# Tuning an antibody Fv against YfcL

The starting design is an antibody Fv set against a largely helical face of YfcL, a protein from Vibrionaceae.

Target sequence: MIQEYEEKILDLIDAMVETASDDELFASGYLRGHISLAAADCEQEGMDEVATLKARVDESLKSNANELNPSDQVLVRNFWASLQEQAG

Starting design: VH: EVQLVESGGGLVQPGGSLRLSCAASGFPSGYFIAHWVRQAPGKGLEWVARIASLYGATRYADSVKGRFTISADTSKNTAYLQMNSLRAEDTAVYYCSRMDTYHSARANVWGQGTLVTVSS VL: DIQMTQSPSSLSASVGDRVTITCRASQDISHRLAWYQQKPGKAPKLLIYSADYLESGVPSRFSGSRSGTDFTLTISSLQPEDFATYYCQQRDKLTHTFGQGTKVEIK

Folding the sequences together gives this model.
Amino acid sequence: MIQEYEEKILDLIDAMVETASDDELFASGYLRGHISLAAADCEQEGMDEVATLKARVDESLKSNANELNPSDQVLVRNFWASLQEQAG
Amino acid sequence: EVQLVESGGGLVQPGGSLRLSCAASGFPSGYFIAHWVRQAPGKGLEWVARIASLYGATRYADSVKGRFTISADTSKNTAYLQMNSLRAEDTAVYYCSRMDTYHSARANVWGQGTLVTVSS
Amino acid sequence: DIQMTQSPSSLSASVGDRVTITCRASQDISHRLAWYQQKPGKAPKLLIYSADYLESGVPSRFSGSRSGTDFTLTISSLQPEDFATYYCQQRDKLTHTFGQGTKVEIK
């Protein structure tokens, strides 16, 4: 279920905030925006598979990569991978 | 072009209060992480405080805990430093800096500073 | 708090010299260290972040490195515009303390 997965991702982000570095706080905020938009798009299209959400987030990050310098692109990608690993 | 402008500095007596502002222009609206860093005359840089505006997550140097409060108004793209119970050792130029997502998520922009003088 | 021991406090060098400045953290800070340049009367300028990433627009003669809790800023060939004071800053989760600074002067 996409909503349950999104909530789990947000809970993981909230849990790290008190000890997070500035890089992690930035990456989580940037990523959170992309996840919310992708989840809303999936809901409007009647999609509920987590794999679909993940693919849409990956595509959203790729298509907007020019907003970030190369090191920040790596930072966000790695943070997204870490959250996915933690959330299952 | 992106800019940060500090304001609110001035001369104040010990025990007094000042509120500093850090206004951003040329940045997109939204969340930001802002820092205050100070430099006493002839001295090095001293980190003072940080806020992550999306989460309201604040951190303070031990030298200012309980006396200074950092805050943010994301609708005005502005960070603030409320300084209470000021002491002579708080005399410094106060800089703000931001890491922001405008064109680059890691743009580190500094203002030119605002002078705070705490003297009888 | 994490203490940053920066050395040397000052150095004299000539244009073309290789300059090395070090910071030691009192505990592990991973790669969470930045280097800044400051000229008199000016705001600091970010040079290096995350220990060894060059900030956009900073000349490639600047580089950073890390070995455990020891961090190094290197200027491979000093230029006239590089005479300034340099600071390291640890950017760990709880605090963001600076080193005391290194003044680089003309020999």

Numbering is sequential along each chain. Binder residues are marked VH or VL, and unmarked residues belong to the target.

Asp22 sits between the two antibody chains, forming salt bridges with VH Arg50 and VL Arg91, hydrogen bonding to VH His35 and resting against VH Ile33. On one side, VH Tyr55 covers a hydrophobic patch around Val17 and Leu25. On the other, VH Arg106 pairs with Asp72, while VL Tyr49 and Tyr53 lean on Ser71.

All structures and binding effects here are computed, not measured, and may be mistaken. The starting design is the first running best.

## 1. VH S104P

Problem: VH Ser104, in CDR-H3, only grazes Asp72. What does S104P do?

Solution: The design is a poorer predicted binder and is dropped. It has no reliable pose, but proline restricts the backbone and removes an amide hydrogen, which may distort the loop.

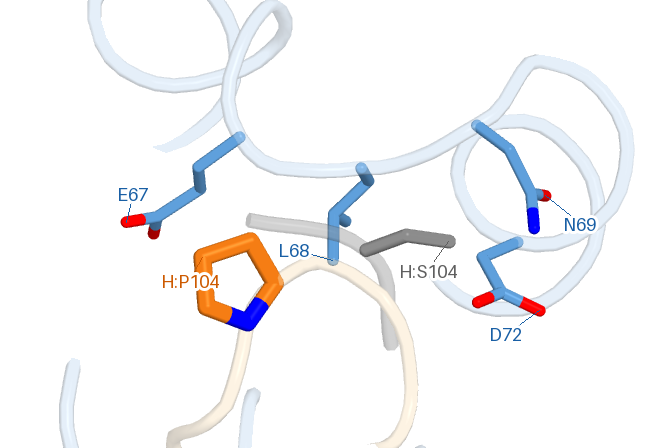
VH S104P near Glu67, Asn69 and Asp72, with the old side chain gray, the new one orange and target residues blue. Throughout, dashed lines are the polar contacts of just the one model drawn; only those that persist from model to model count as bonds in the text.

## 2. VH Y55V

Problem: VH Tyr55, in CDR-H2, packs against Ile13, Val17 and Leu25 and hydrogen bonds to Ser28. How does Y55V fare?

Solution: Valine makes a poorer predicted binder, so tyrosine stays. The pose is uncertain, though valine probably lacks the reach to cover the patch and has no hydroxyl to offer.

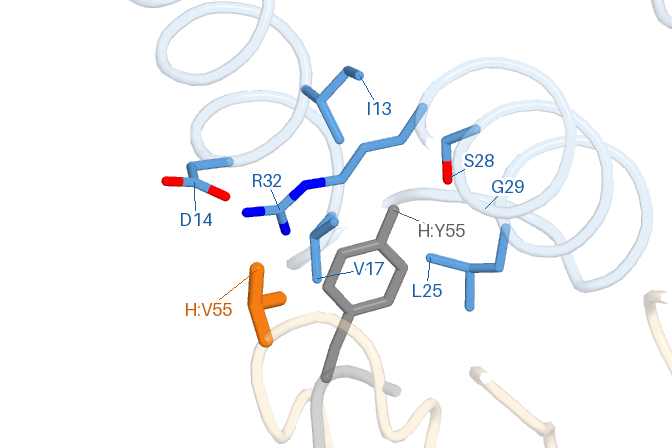
VH Y55V with Ile13, Val17, Leu25 and Ser28.

## 3. VH Y55F and VL Y53S/K93R

Problem: Besides VH Tyr55 on its patch, VL Tyr53 rests on Ser71 and VL Lys93 lies along Thr19, Ala20 and Ser21. What follows from VH Y55F with VL Y53S/K93R?

Solution: This is a poorer predicted binder, and none of it is kept. Losing the VH hydroxyl or the VL ring could matter, but with combined mutations and no dependable pose, the cause stays open.

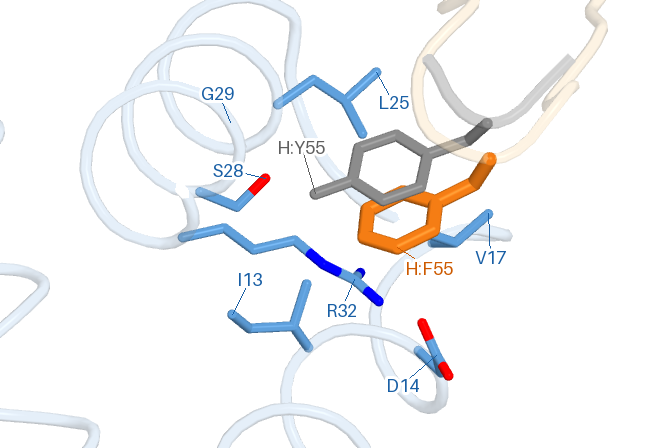
VH Y55F with Val17, Leu25, Ser28 and Arg32.

## 4. VL K93S

Problem: VL Lys93, in CDR-L3, runs along Thr19 to Ser21. What happens with K93S alone?

Solution: The design is a comparable predicted binder, and the running best stands. Its placement is unclear, but the result suggests the long, charged side chain contributes little here.

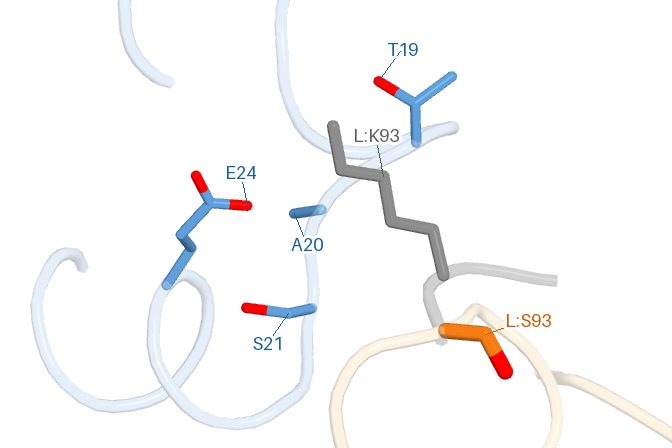
VL K93S beside Thr19, Ala20 and Ser21.

## 5. VH H103L

Problem: VH His103, in CDR-H3, brushes Glu67 and Leu68. How does H103L compare?

Solution: A poorer predicted binder results, and histidine stays. No trustworthy pose emerges, and such faint original contacts do not explain the loss.

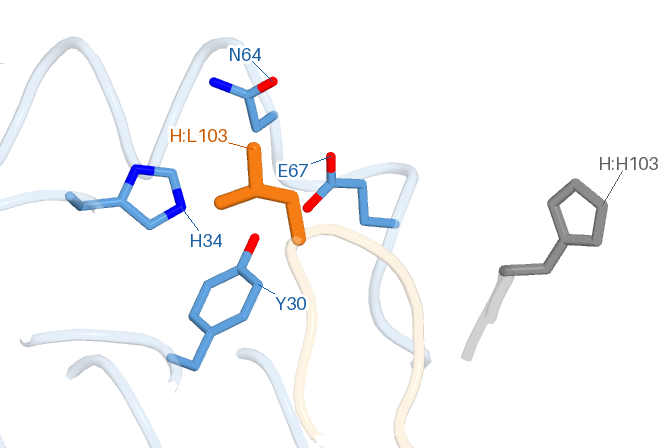
VH H103L laid onto the earlier design's pose, near Tyr30, His34 and Glu67.

## 6. VH L54A

Problem: VH Leu54, in CDR-H2, makes only glancing contact with Gly29. What comes of L54A?

Solution: Alanine gives a poorer predicted binder and is set aside. The pose is unresolved. Leucine may support its own loop or cover the helix at Gly29, which has no side chain.

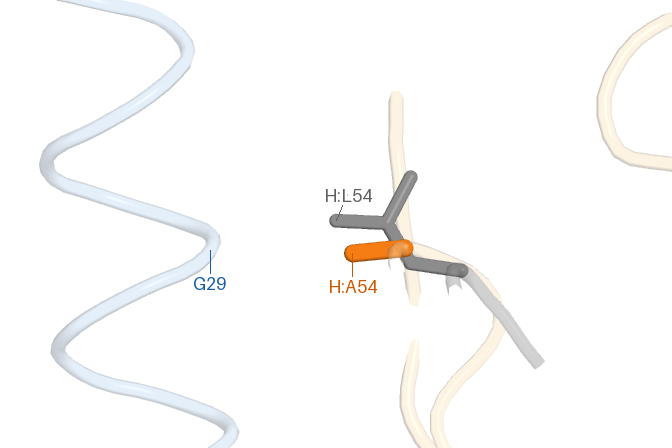
VH L54A opposite Gly29.

## 7. VL L94A

Problem: VL Leu94, in CDR-L3, just reaches Glu18. What is the effect of L94A?

Solution: The design is a far better predicted binder and becomes the running best. VL Ala94 packs against Thr19, and their backbones form a hydrogen bond. Trimming the side chain probably lets the loops approach each other.

The neighbours adjust too. VH Arg50 trades its Asp22 salt bridge for hydrogen bonds to the backbone of Val17 and Glu18. VH His35 now packs on Asp22, and VH Arg59 loses its bond to the Glu18 backbone.

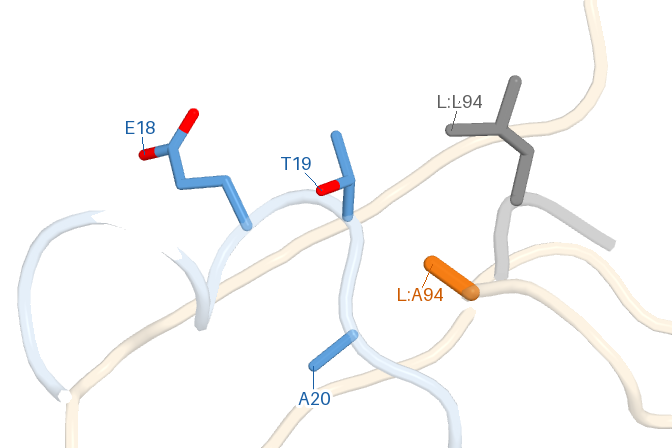
VL L94A beside Glu18, Thr19 and Ala20.

## 8. VH A57F/Y102E and VL A94N

Problem: VH Ala57 packs on Val17, VH Tyr102 has no lasting target contact, and VL Ala94 sits against Thr19. How does VH A57F/Y102E with VL A94N perform?

Solution: It is a far poorer predicted binder and is discarded. No pose is convincing. Phenylalanine or asparagine could crowd a spot where alanine fits, but no single mutation can be blamed.

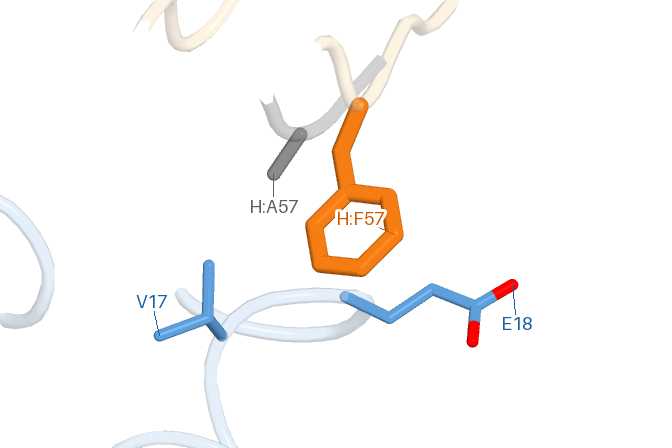
VH A57F next to Val17 and Glu18.

## 9. VL A94R

Problem: VL Ala94 meets Thr19 through packing and a backbone hydrogen bond. What does A94R bring?

Solution: Arginine yields a far poorer predicted binder, so alanine remains. The pose is in doubt, but a long, charged side chain plausibly prevents the backbones from meeting.

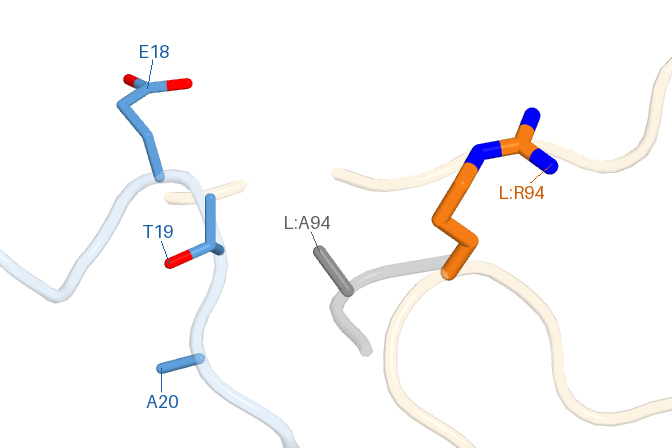
VL A94R with Glu18, Thr19 and Ala20.

## 10. VH Y55T/A57F and VL H96Y

Problem: VH Tyr55 covers the hydrophobic patch and bonds to Ser28, VH Ala57 touches Val17, and VL His96 skims Asp22. Where does VH Y55T/A57F with VL H96Y land?

Solution: The combination is a far poorer predicted binder, with no settled pose, and is dropped. Both designs carrying VH A57F fall sharply, as might be expected from crowding near Val17. However, it is never tested alone, and losing VH Tyr55 is already costly with valine.

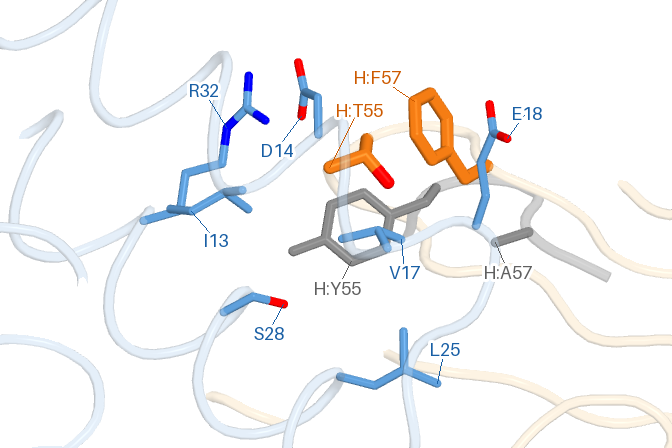
VH Y55T/A57F around Ile13, Val17, Glu18 and Leu25.

## 11. VL A94S

Problem: VL Ala94 lies against Thr19, backbone bonded to backbone. What happens when A94S adds a hydroxyl?

Solution: This too is a far poorer predicted binder, and alanine is retained. There is no firm pose to inspect. Since both serine and leucine trail alanine, the site seems to need a side chain that is both small and nonpolar, perhaps because a hydroxyl would be buried without a partner.

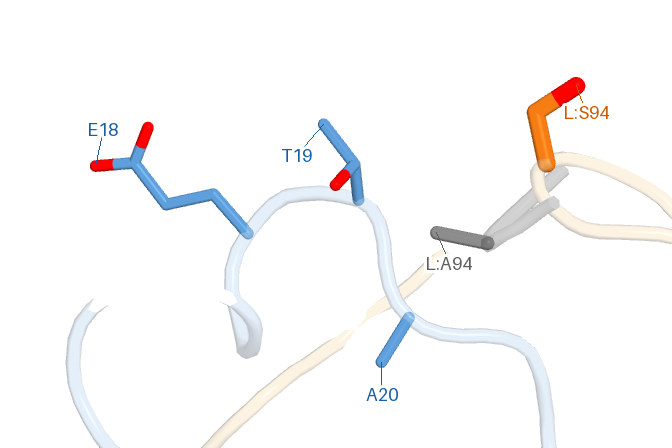
VL A94S beside Glu18, Thr19 and Ala20.

## 12. VH I33L/T101L and VL H31D

Problem: In the running best, VH Ile33 packs on Asp22 and Leu25, while VH Thr101 and VL His31 make no steady target contact. What does VH I33L/T101L with VL H31D change?

Solution: Together they make a better predicted binder, the new running best. VH Leu33 touches Asp22, and VH Leu101 takes over the contact with Leu25. VL Asp31 stays off the target, and VH Arg59 regains its bond to the Glu18 backbone. Leucine against leucine is a plausible source of the gain, though no mutation is isolated.

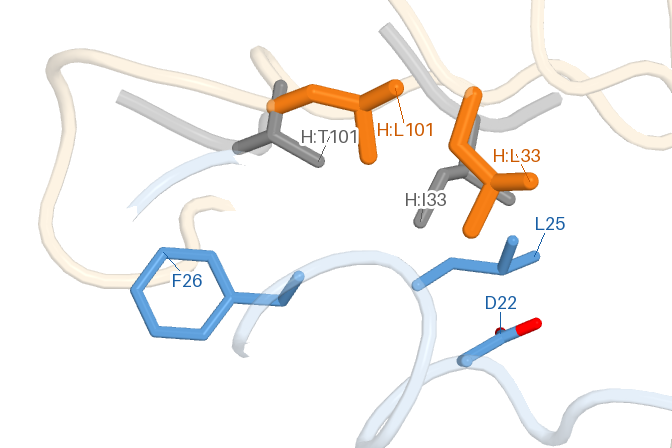
VH I33L/T101L with Asp22, Leu25 and Phe26.

## 13. VH S53I

Problem: VH Ser53, in CDR-H2, has no persistent contact with the target. How does S53I turn out?

Solution: The design is a far poorer predicted binder and is not kept. Isoleucine makes no steady contact either, yet VH Arg50 loses its bonds to the Val17 and Ala20 backbone and its packing on Leu25. VL Arg32 gains contact with Ser21 and VL His96 bonds to Asp22, evidently without compensating. The branched side chain may disturb CDR-H2 from within.

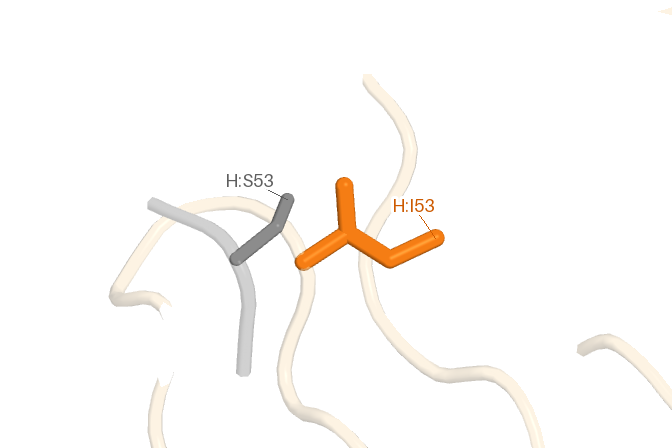
VH S53I, with no target residue near enough to draw.

## 14. VH A52V

Problem: VH Ala52, in CDR-H2, packs against Leu25. What does A52V do?

Solution: Valine produces a better predicted binder and joins the running best. It reaches both Val17 and Leu25, probably filling space in the hydrophobic patch. VH Leu33 picks up Leu25, while VH Arg50 leaves it and restores the Asp22 salt bridge. VH Tyr55 moves off Ile13 and Leu25 and hydrogen bonds to Asp14.

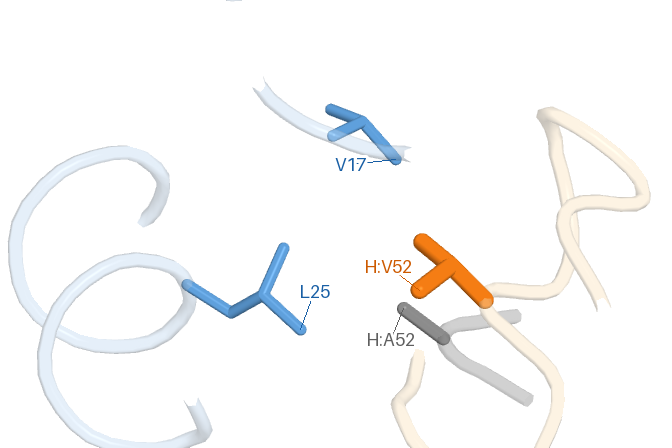
VH A52V with Val17 and Leu25.

## 15. VL Y53F

Problem: VL Tyr53, in CDR-L2, rests on Pro70 and Ser71. What is the result of Y53F?

Solution: The design is an about equally good predicted binder, so tyrosine stays. Phenylalanine keeps the same packing, suggesting that the ring does the work.

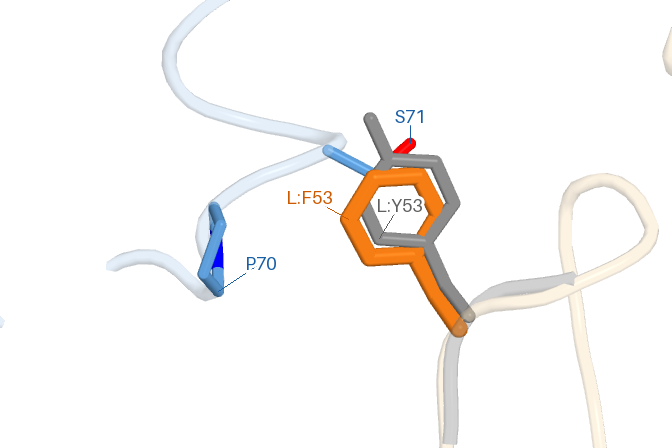
VL Y53F against Pro70 and Ser71.

## What YfcL wants from a binder

The best design carries VH I33L/A52V/T101L and VL H31D/L94A. It is a far better predicted binder than the start, with a confidently modelled interface.

Final design: VH: EVQLVESGGGLVQPGGSLRLSCAASGFPSGYFLAHWVRQAPGKGLEWVARIVSLYGATRYADSVKGRFTISADTSKNTAYLQMNSLRAEDTAVYYCSRMDLYHSARANVWGQGTLVTVSS VL: DIQMTQSPSSLSASVGDRVTITCRASQDISDRLAWYQQKPGKAPKLLIYSADYLESGVPSRFSGSRSGTDFTLTISSLQPEDFATYYCQQRDKATHTFGQGTKVEIK

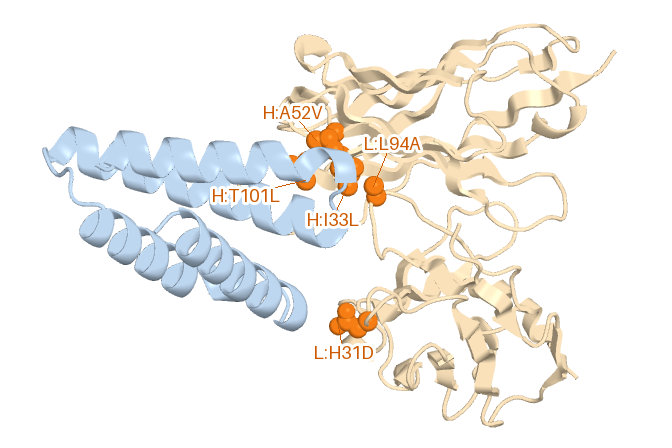
The final complex, with the target pale blue, the binder pale orange and side chains that differ from the start as orange spheres.

The predictions favor medium-sized aliphatic side chains over the hydrophobic patch: VH Val52 on Val17 and Leu25, with VH Leu33 and Leu101 also on Leu25. They favor tyrosine at VH 55, whose ring packs on Val17 and which ends up hydrogen bonded to Asp14 and Arg32.

The target's acidic residues take basic and hydrogen-bonding partners. VH His35, VH Arg50 and VL His96 hold Asp22, VH Arg59 pairs with Glu18, and VH Arg106 bridges Asp23 and Asp72. VL Tyr49 and Tyr53 cover the stretch from Asn69 to Ser71, where phenylalanine serves about as well at VL 53.

Against Thr19, the predictions clearly favor alanine at VL 94 over leucine, arginine or even serine. They also argue against isoleucine at VH 53, alanine at VH 54, leucine at VH 103, proline at VH 104 and, less certainly, phenylalanine at VH 57. Even positions with little direct contact can carry a predicted cost when changed.